Side-chain changes in a minibinder against SepF

The target was the cell division protein SepF from Erysipelotrichales.

Target sequence: MADMNDVKNRLKTMLAVNEEKPHVEAEKDGHVVCVFRLDSFDDVEAVGEALKKNFLVLLDITACDEECARRIRDFMKGVAYPMQVWIQEMSENILVYLPDGYQIQEFQN

Starting minibinder sequence: MTREERAEALAEELIRRIESGEIEIEDEDEESDFAYAFGLFEATRAFVEELAEDADEDEKSELAALLFGARADYFAERGEPGARFFR

Structure prediction before any mutation:
């Protein structure tokens, strides 16, 4: 029997995280930046494994056709929420996945 | 309707359908935790497409991701096989 109140509470927490995250200076274990250039969905599991290790991931899916790229973006977005990973879209097909303890700043003049 | 109100309404309907047996996530062959997690995501996306068809693609993607994440997190605590991919 599912506990609807518990699911609702988790959903509300995830919705609150959709706002811009506060800047956090805490540093986790990772100093590793993983770069993935995918041309198909086959390698998405490896991206998830890198995120489980608390690595910052840069995902380049410009080589995927539009349908494949959409599936990858959507799946990774869904995976990121339970992993507490923030998503920064540099462009439609260039994404940065930031685990807890990382932040990103845009260059300023 | 706010995004939060829509997400909550979809979550309520999803739970109702699971509890009534209208929706089942079947293990076709249980090949891997990843395959199960992907199947769960695809089913959640289809659910969002059915019940929020007036939403644009960006909203559908966000709703699907939120609902998938909440389901996966909830079922991971209960030991569902495919949910271990997230834990």
């Amino acid at each position: 029997m599912a506990d609807m109140n518990d699911v609702k509470n988790r959903l509300k927490t995830m919705l609150a995280v959709n706002e811009e995250k506060p800047h956090v200076e805490a540093e986790k274990d990772g100093h590793v930046v993983c770069v993935f250039r995918l041309d198909s969905f086959d390698d998405v599991e490896a991206v998830g494994e890198a995120l489980k290790k608390n690595f910052l991931v840069l995902l380049d899916i410009t080589a995927c056709d539009e349908e494949c790229a959409r599936r990858i973006r959507d799946f990774m977005k869904g995976v990121a929420y339970p992993m507490q990973v923030w998503i920064q879209e540099m462009s439609e097909n260039i994404l940065v996945y930031l685990p807890d303890g990382y932040q990103i700043q845009e260059f300023q003049n | 309707m706010t995004r939060e109100e829509r997400a909550e309404a979809l979550a309520e309907e999803l739970i109702r359908r699971i509890e009534s047996g209208e929706i089942e996530i079947e293990d076709e062959d249980e090949e891997s935790d990843f395959a199960y997690a992907f199947g769960l995501f695809e089913a959640t996306r289809a659910f969002v497409e059915e019940l929020a068809e007036d939403a644009d693609e960006d909203e559908k993607s966000e709703l699907a991701a939120l609902l998938f994440g909440a389901r996966a997190d909830y079922f991971a605590e209960r030991g569902e096989p495919g949910a271990r991919f997230f834990r």

Every structure and binding effect described here was computed, and none was measured in a laboratory.

1. The first variant paired A37L with F68L, and it was predicted to impair binding relative to the starting design. Ala37, on the binder's second helix, had only grazed target Phe75, while Phe68, on the third, had rested against target Phe75, Gly78 and Val79. The variant could not be placed reliably on SepF. Leucine may have crowded the first site or underfilled the second, but the effects could not be separated. The start remained the running best.

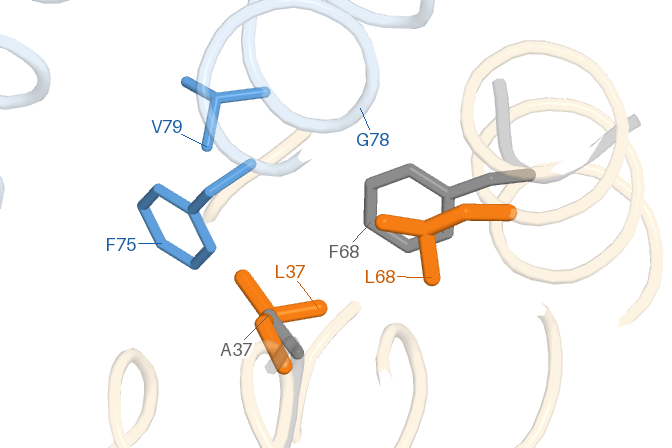
A37L and F68L near target Phe75, Gly78 and Val79, with old side chains in gray, new ones in orange and target residues in blue. Here and below, any dashes link polar atoms that lie close in one sampled model; the text counts only contacts that most of the models share.

2. Here was the call for A65M: predicted binding was down. Ala65, on the binder's third helix, had sat against target Lys77 and Tyr81, and with methionine no dependable binding arrangement emerged. Alanine's methyl group lets a helix approach its partner closely, so a longer side chain probably lacked room. The change was dropped.

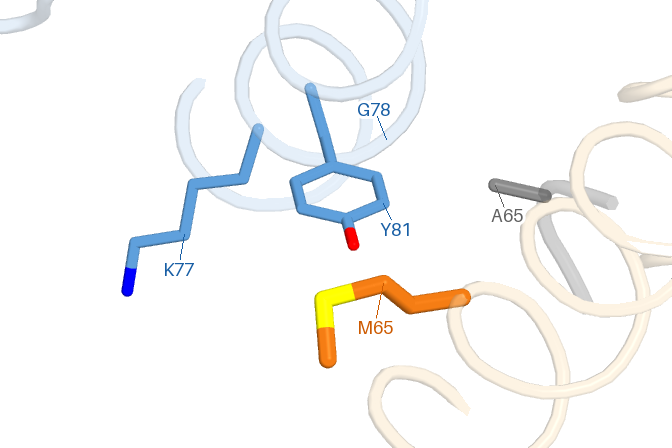
A65M beside target Lys77, Gly78 and Tyr81.

3. For F41D versus the running best, the advantage in computed binding went to the running best. The binder's Phe41, on helix 2, had lain against target Asp74 and Phe75. The variant's placement was uncertain, but aspartate would both remove an aromatic partner for Phe75 and bring negative charge toward Asp74.

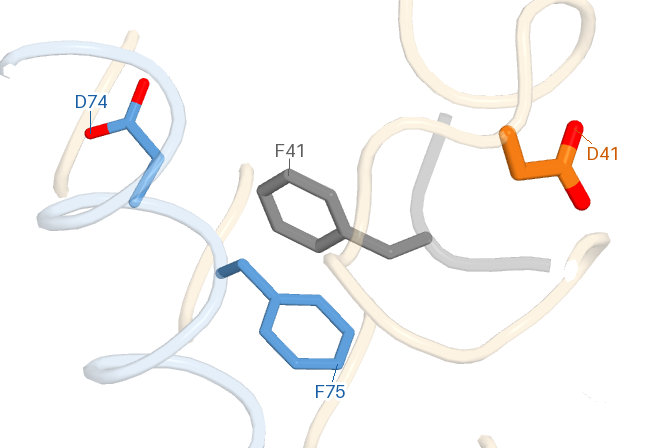
F41D overlaid on the earlier pose, with target Asp74 and Phe75.

4. For the variant combining E19I and E57H, predicted affinity declined. Binder Glu19, on helix 1, had made marginal contact with target Met1 and Ala2, as had Glu57, on helix 3, with target Arg70. No trustworthy complex emerged, and such light contacts explained little. Losing negative charge near Arg70 might have mattered, but neither change was tested alone, and neither was kept.

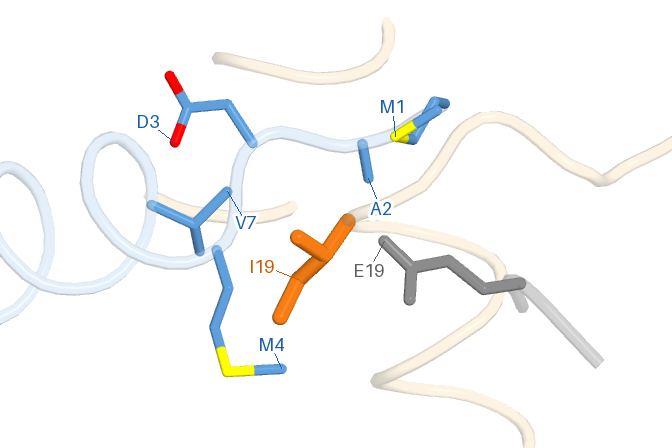
E19I overlaid on the earlier pose, near target Met1, Ala2, Asp3, Met4 and Val7.

5. What was modeled next was A70F, and it appeared to enhance binding. Binder Ala70, on helix 3, had brushed target Val7, Arg10, Leu11 and Met14, yet the phenylalanine found no consistent partner on SepF. Elsewhere, binder Ala65 gained contact with target Asp74, binder Asp73 with target Tyr81, and binder Phe85 with target Gly48, while helix 1 lost contacts with target Lys8 and Met4. The benefit may therefore have been indirect, through the way the binder settled. This variant became the running best.

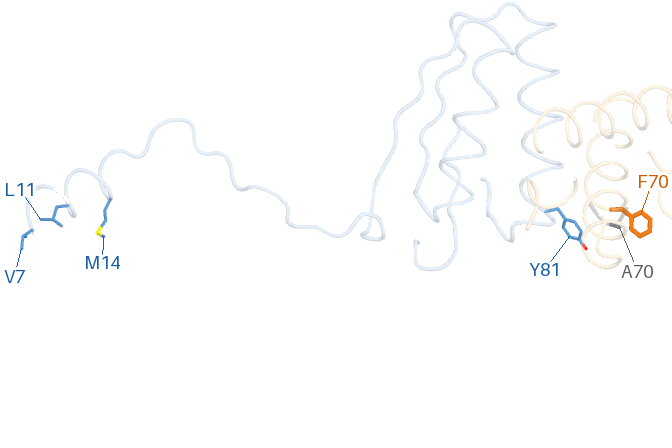
A70F with target Val7, Leu11, Met14 and Tyr81.

6. F41D came up again, now on top of A70F, and the call was that predicted binding was sharply down. Binder Phe41 had still been leaning on target Asp74 and Phe75, and the aspartate variant again lacked a reliable placement. Losses in both backgrounds suggested that this patch suited a hydrophobic ring much better than an acid, and Phe41 stayed.

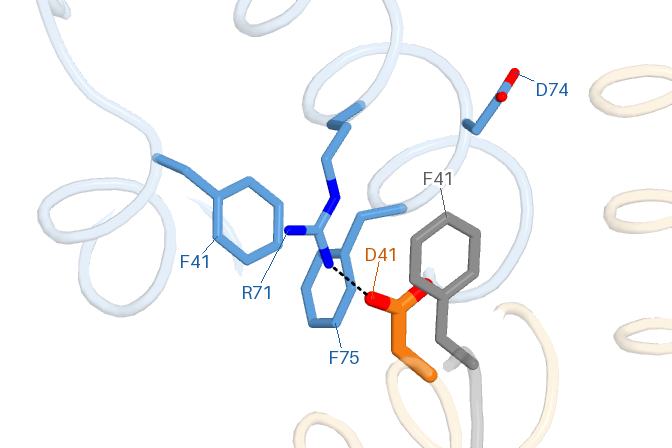
The binder's F41D with target Phe41, Arg71, Asp74 and Phe75.

7. Between F86Y and the running best, modeled binding favored the running best by a wide margin. Phe86, on the binder's fourth helix, had nestled against target Val79 and Pro82. Tyrosine adds only a hydroxyl, but these nonpolar side chains offer it no hydrogen bond. Crowding or burial of that group was a plausible cause, though the variant's geometry was too uncertain to tell.

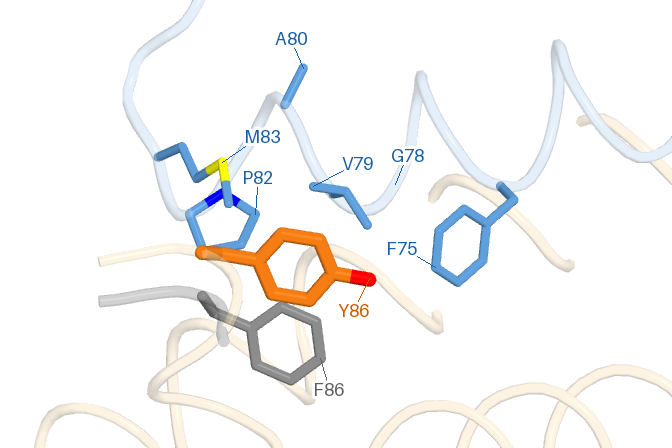
F86Y overlaid on the earlier pose, among target residues including Val79, Pro82 and Met83.

8. For the variant carrying A65Q and R87F, computed affinity fell steeply. Binder Ala65 had been tucked against target Asp74 and Lys77, whereas Arg87, at the binder's tail, had only skimmed target Pro82. The new contacts could not be established. Crowding at position 65 would agree with the methionine result, but R87F could also have contributed. Both changes were discarded.

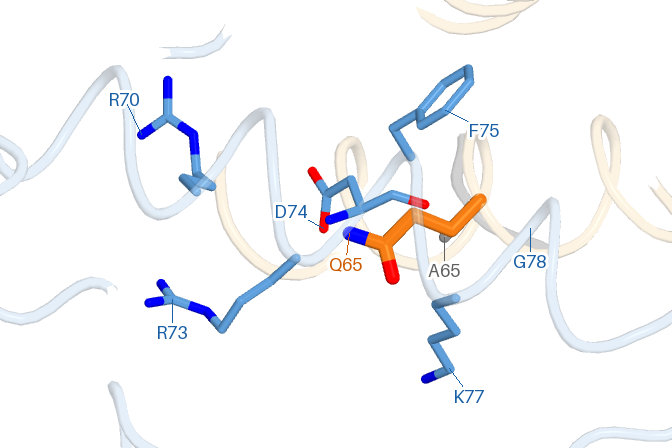
A65Q overlaid on the earlier pose, near target residues including Asp74, Lys77 and Gly78.

9. The change modeled in this case was D73Y, and it appeared to weaken binding. Binder Asp73, on helix 3, had contacted target Tyr81. The tyrosine instead lay against target Arg10 and Pro82 and hydrogen-bonded to that arginine, but binder Phe68 and Phe85 both lost touch with target Val79. The new interactions may have cost more valuable hydrophobic packing, and Asp73 was retained.

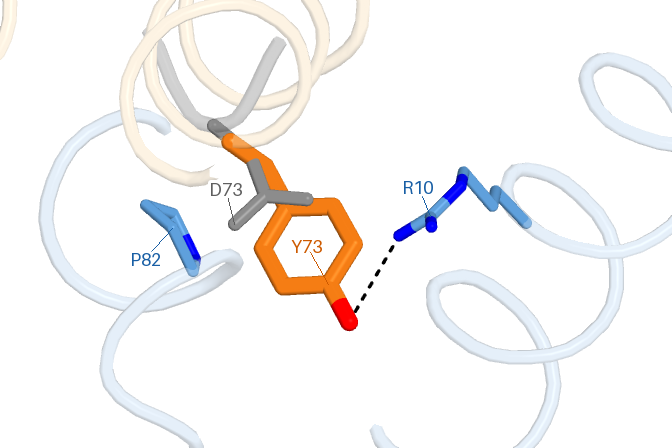
D73Y with target Arg10 and Pro82, the old binder overlaid on the new pose.

10. The call for F34H was that predicted binding was far down. Binder Phe34, on helix 2, had covered target Val44, Glu45 and Phe75, and histidine gave no convincing complex. Its ring is smaller and more polar, and probably matched the valine and phenylalanine surface poorly. The running best was unchanged.

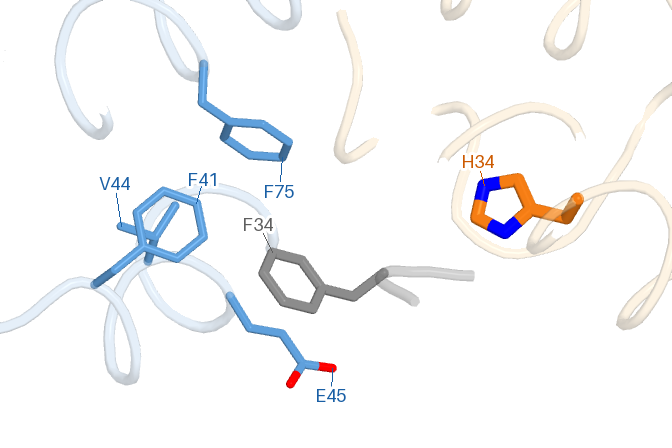
F34H overlaid on the earlier pose, with target Phe41, Val44, Glu45 and Phe75.

11. S61Y versus the running best gave a large predicted binding advantage to the running best. Binder Ser61, on helix 3, had fitted against target Arg70 and hydrogen-bonded to target Asp74. Where the variant would sit was unclear. Tyrosine also has a hydroxyl, but holds it much farther from the backbone, so it likely forfeited that bond while adding bulk.

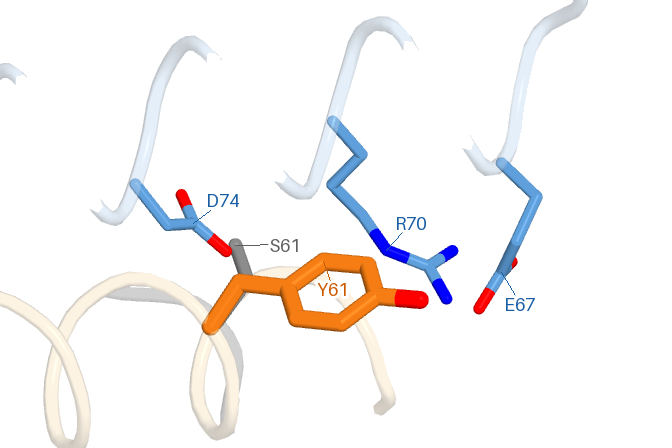
S61Y overlaid on the earlier pose, beside target Glu67, Arg70 and Asp74.

12. For the F70G variant, expected affinity declined. Binder Phe70 had held no lasting target contact, while glycine lightly touched target Leu11 and Met14, and binder Arg45 gained a salt bridge to target Glu67. These contacts did not explain the loss. Since phenylalanine outranked both alanine and glycine, its bulk may have supported the binder's own structure, and glycine also tends to loosen helices. Phe70 stayed.

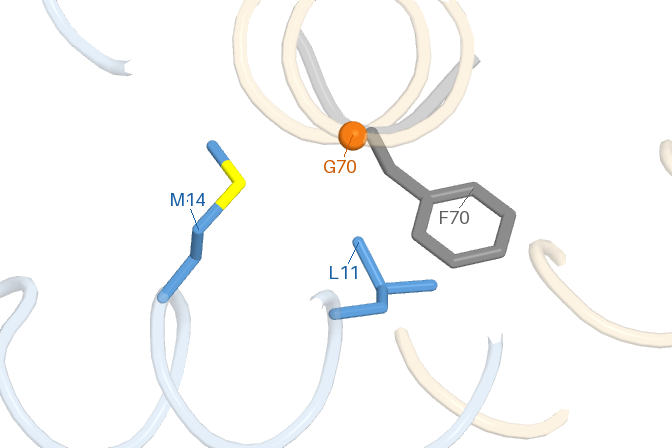
F70G with target Leu11 and Met14, the old binder overlaid on the new pose.

13. When F38R was modeled, it appeared to enhance binding greatly. Binder Phe38, on helix 2, had rested on the target's Phe41. Arginine preserved that contact and added a salt bridge to target Asp42, its long stem and charged tip apparently suiting a ring beside an acid. Binder Phe34 also gained contact with target Asp42, binder Phe41 with target Phe41, and binder Glu19 with target Met1, although binder Phe85 left target Gly48. F38R joined A70F in the running best.

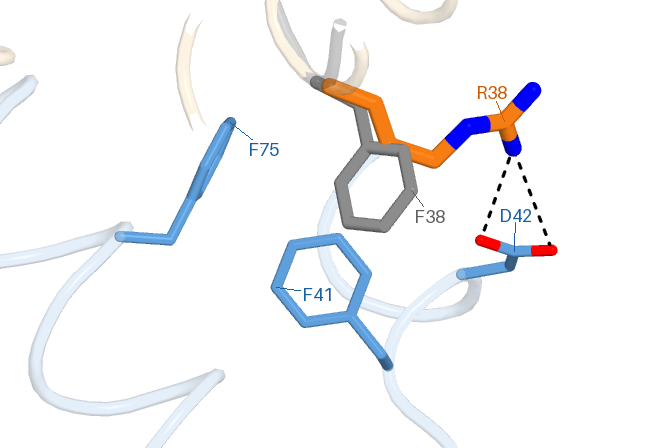
F38R with target Phe41, Asp42 and Phe75, the old binder overlaid on the new pose.

14. Here was the call for A65D: computed binding was down heavily. Binder Ala65 had remained close to target Asp74 and Lys77, and aspartate left the binder without a credible placement. Repulsion from Asp74 may have played a part, but limited space was the simpler inference, because the methionine and glutamine variants had also fared worse. Alanine was kept.

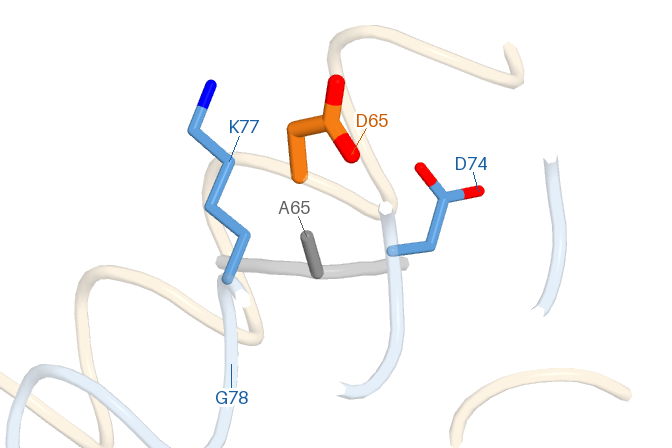
A65D overlaid on the earlier pose, with target Asp74, Lys77 and Gly78.

15. With E42M set against the running best, the predicted binding advantage lay strongly with the running best. Binder Glu42, on helix 2, had formed a salt bridge with target Arg71, which methionine scarcely reached. The binder shifted, its Glu19 losing target Met1 and its Leu66 losing target Leu11 and Met14. The charge pair probably helped to hold the binder in register, a job a neutral side chain would do poorly.

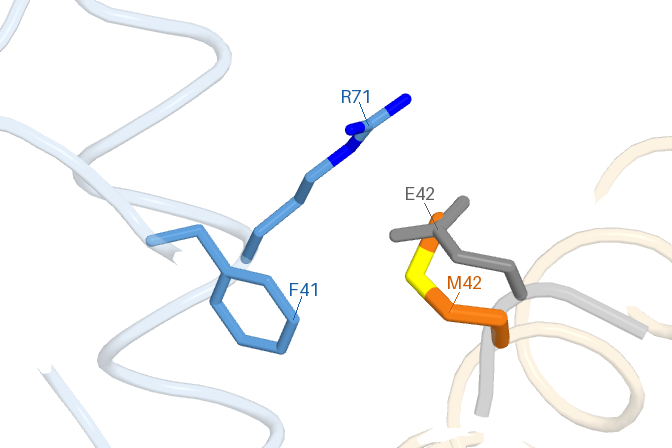
E42M near target Phe41 and Arg71.

16. For the F68S variant, predicted affinity dropped a long way. Binder Phe68 had spanned target Phe75, Gly78 and Val79, and serine yielded no well-defined complex. Glycine leaves a hollow on a helix surface that a large ring can fill and serine cannot. That reading also fitted the earlier leucine variant, although it had carried a second change. Phe68 remained.

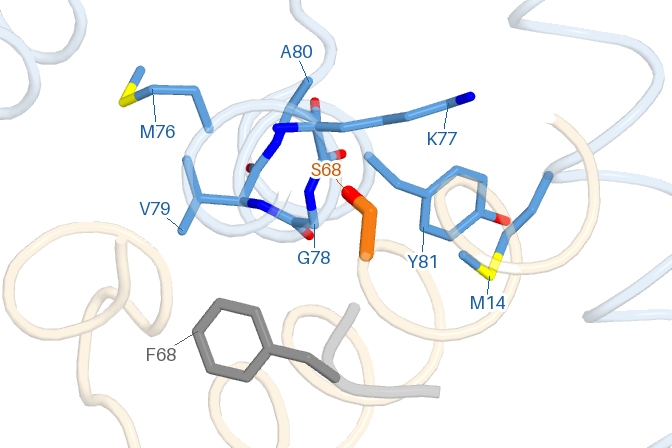
F68S overlaid on the earlier pose, among target residues including Gly78, Val79 and Tyr81.

17. A64I and R71V were modeled together, and they appeared to strengthen binding. Neither position, both on the binder's third helix, had been in steady contact with SepF. Afterward Ile64 just reached target Asp74, and Val71 still had no regular partner. Elsewhere, binder Asp58 gained a salt bridge to target Arg70 and binder Phe85 met target Gly48 and Met83, while helix 1 gave up contacts with target Met4, Leu11 and Leu15. The effect was perhaps indirect, and neither change could be credited alone. Both entered the running best.

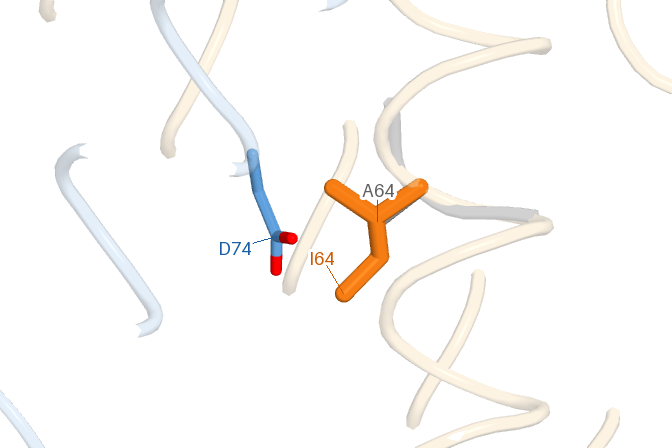
A64I beside target Asp74.

18. The call for G69S was that predicted binding was essentially flat. Binder Gly69, on helix 3, had made glancing contact with target Gly78, Tyr81 and Pro82. Serine settled against Gly78, and binder Ala72 gained contact with target Pro82. There seemed to be room for a small side chain but no clear benefit, and the change was not carried forward.

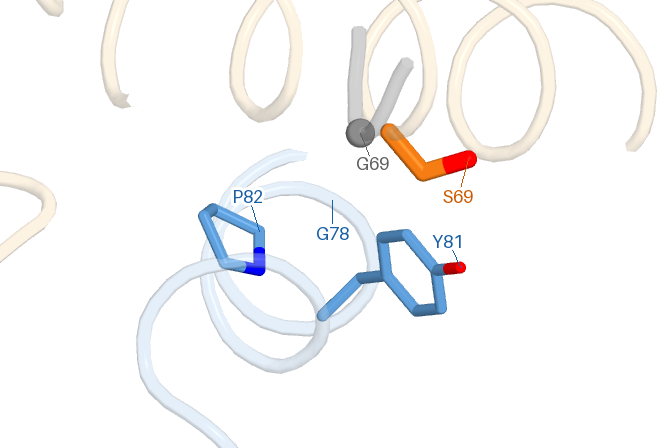
G69S with target Gly78, Tyr81 and Pro82.

The best design overall was variant 17, which carried F38R, A64I, A70F and R71V and ranked far above the start in predicted binding.

Final sequence: MTREERAEALAEELIRRIESGEIEIEDEDEESDFAYARGLFEATRAFVEELAEDADEDEKSELIALLFGFVADYFAERGEPGARFFR

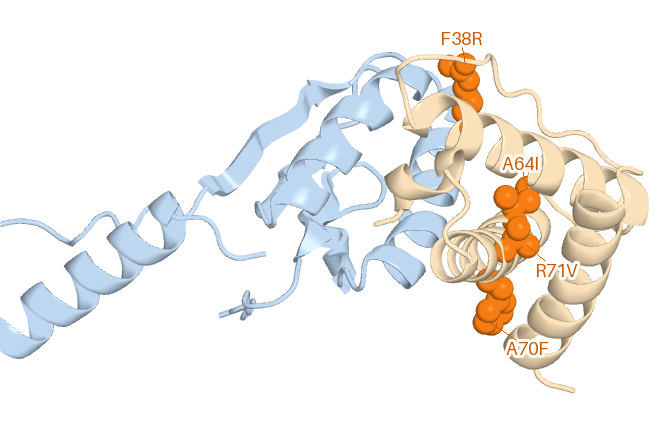
The whole final complex, with SepF in pale blue, the binder in pale orange and side chains that differ from the start as orange spheres.

What the predictions favored against SepF was aromatic packing on the surface around target Phe75, Gly78, Val79 and Pro82. Binder Phe34, Phe41, Phe68 and Phe86 supplied it, and a more polar replacement at any of them was costly, even tyrosine at 86. Binder Phe85 extended this packing but was never varied. Phenylalanine was also preferred at binder position 70, where it lay against target Tyr81 in the final complex.

Around that core, the predictions favored matched polar partners: binder Arg38 for target Asp42, binder Glu42 for target Arg71, and the short binder Ser61 for target Arg70 and Asp74. Binder position 65 did best as alanine, close against target Asp74 and Lys77. The things to avoid, by these computations, were bulk at binder positions 61 and 65, an acid facing target Asp74, loss of the salt bridge to target Arg71, and new peripheral contacts that came at the expense of the hydrophobic core.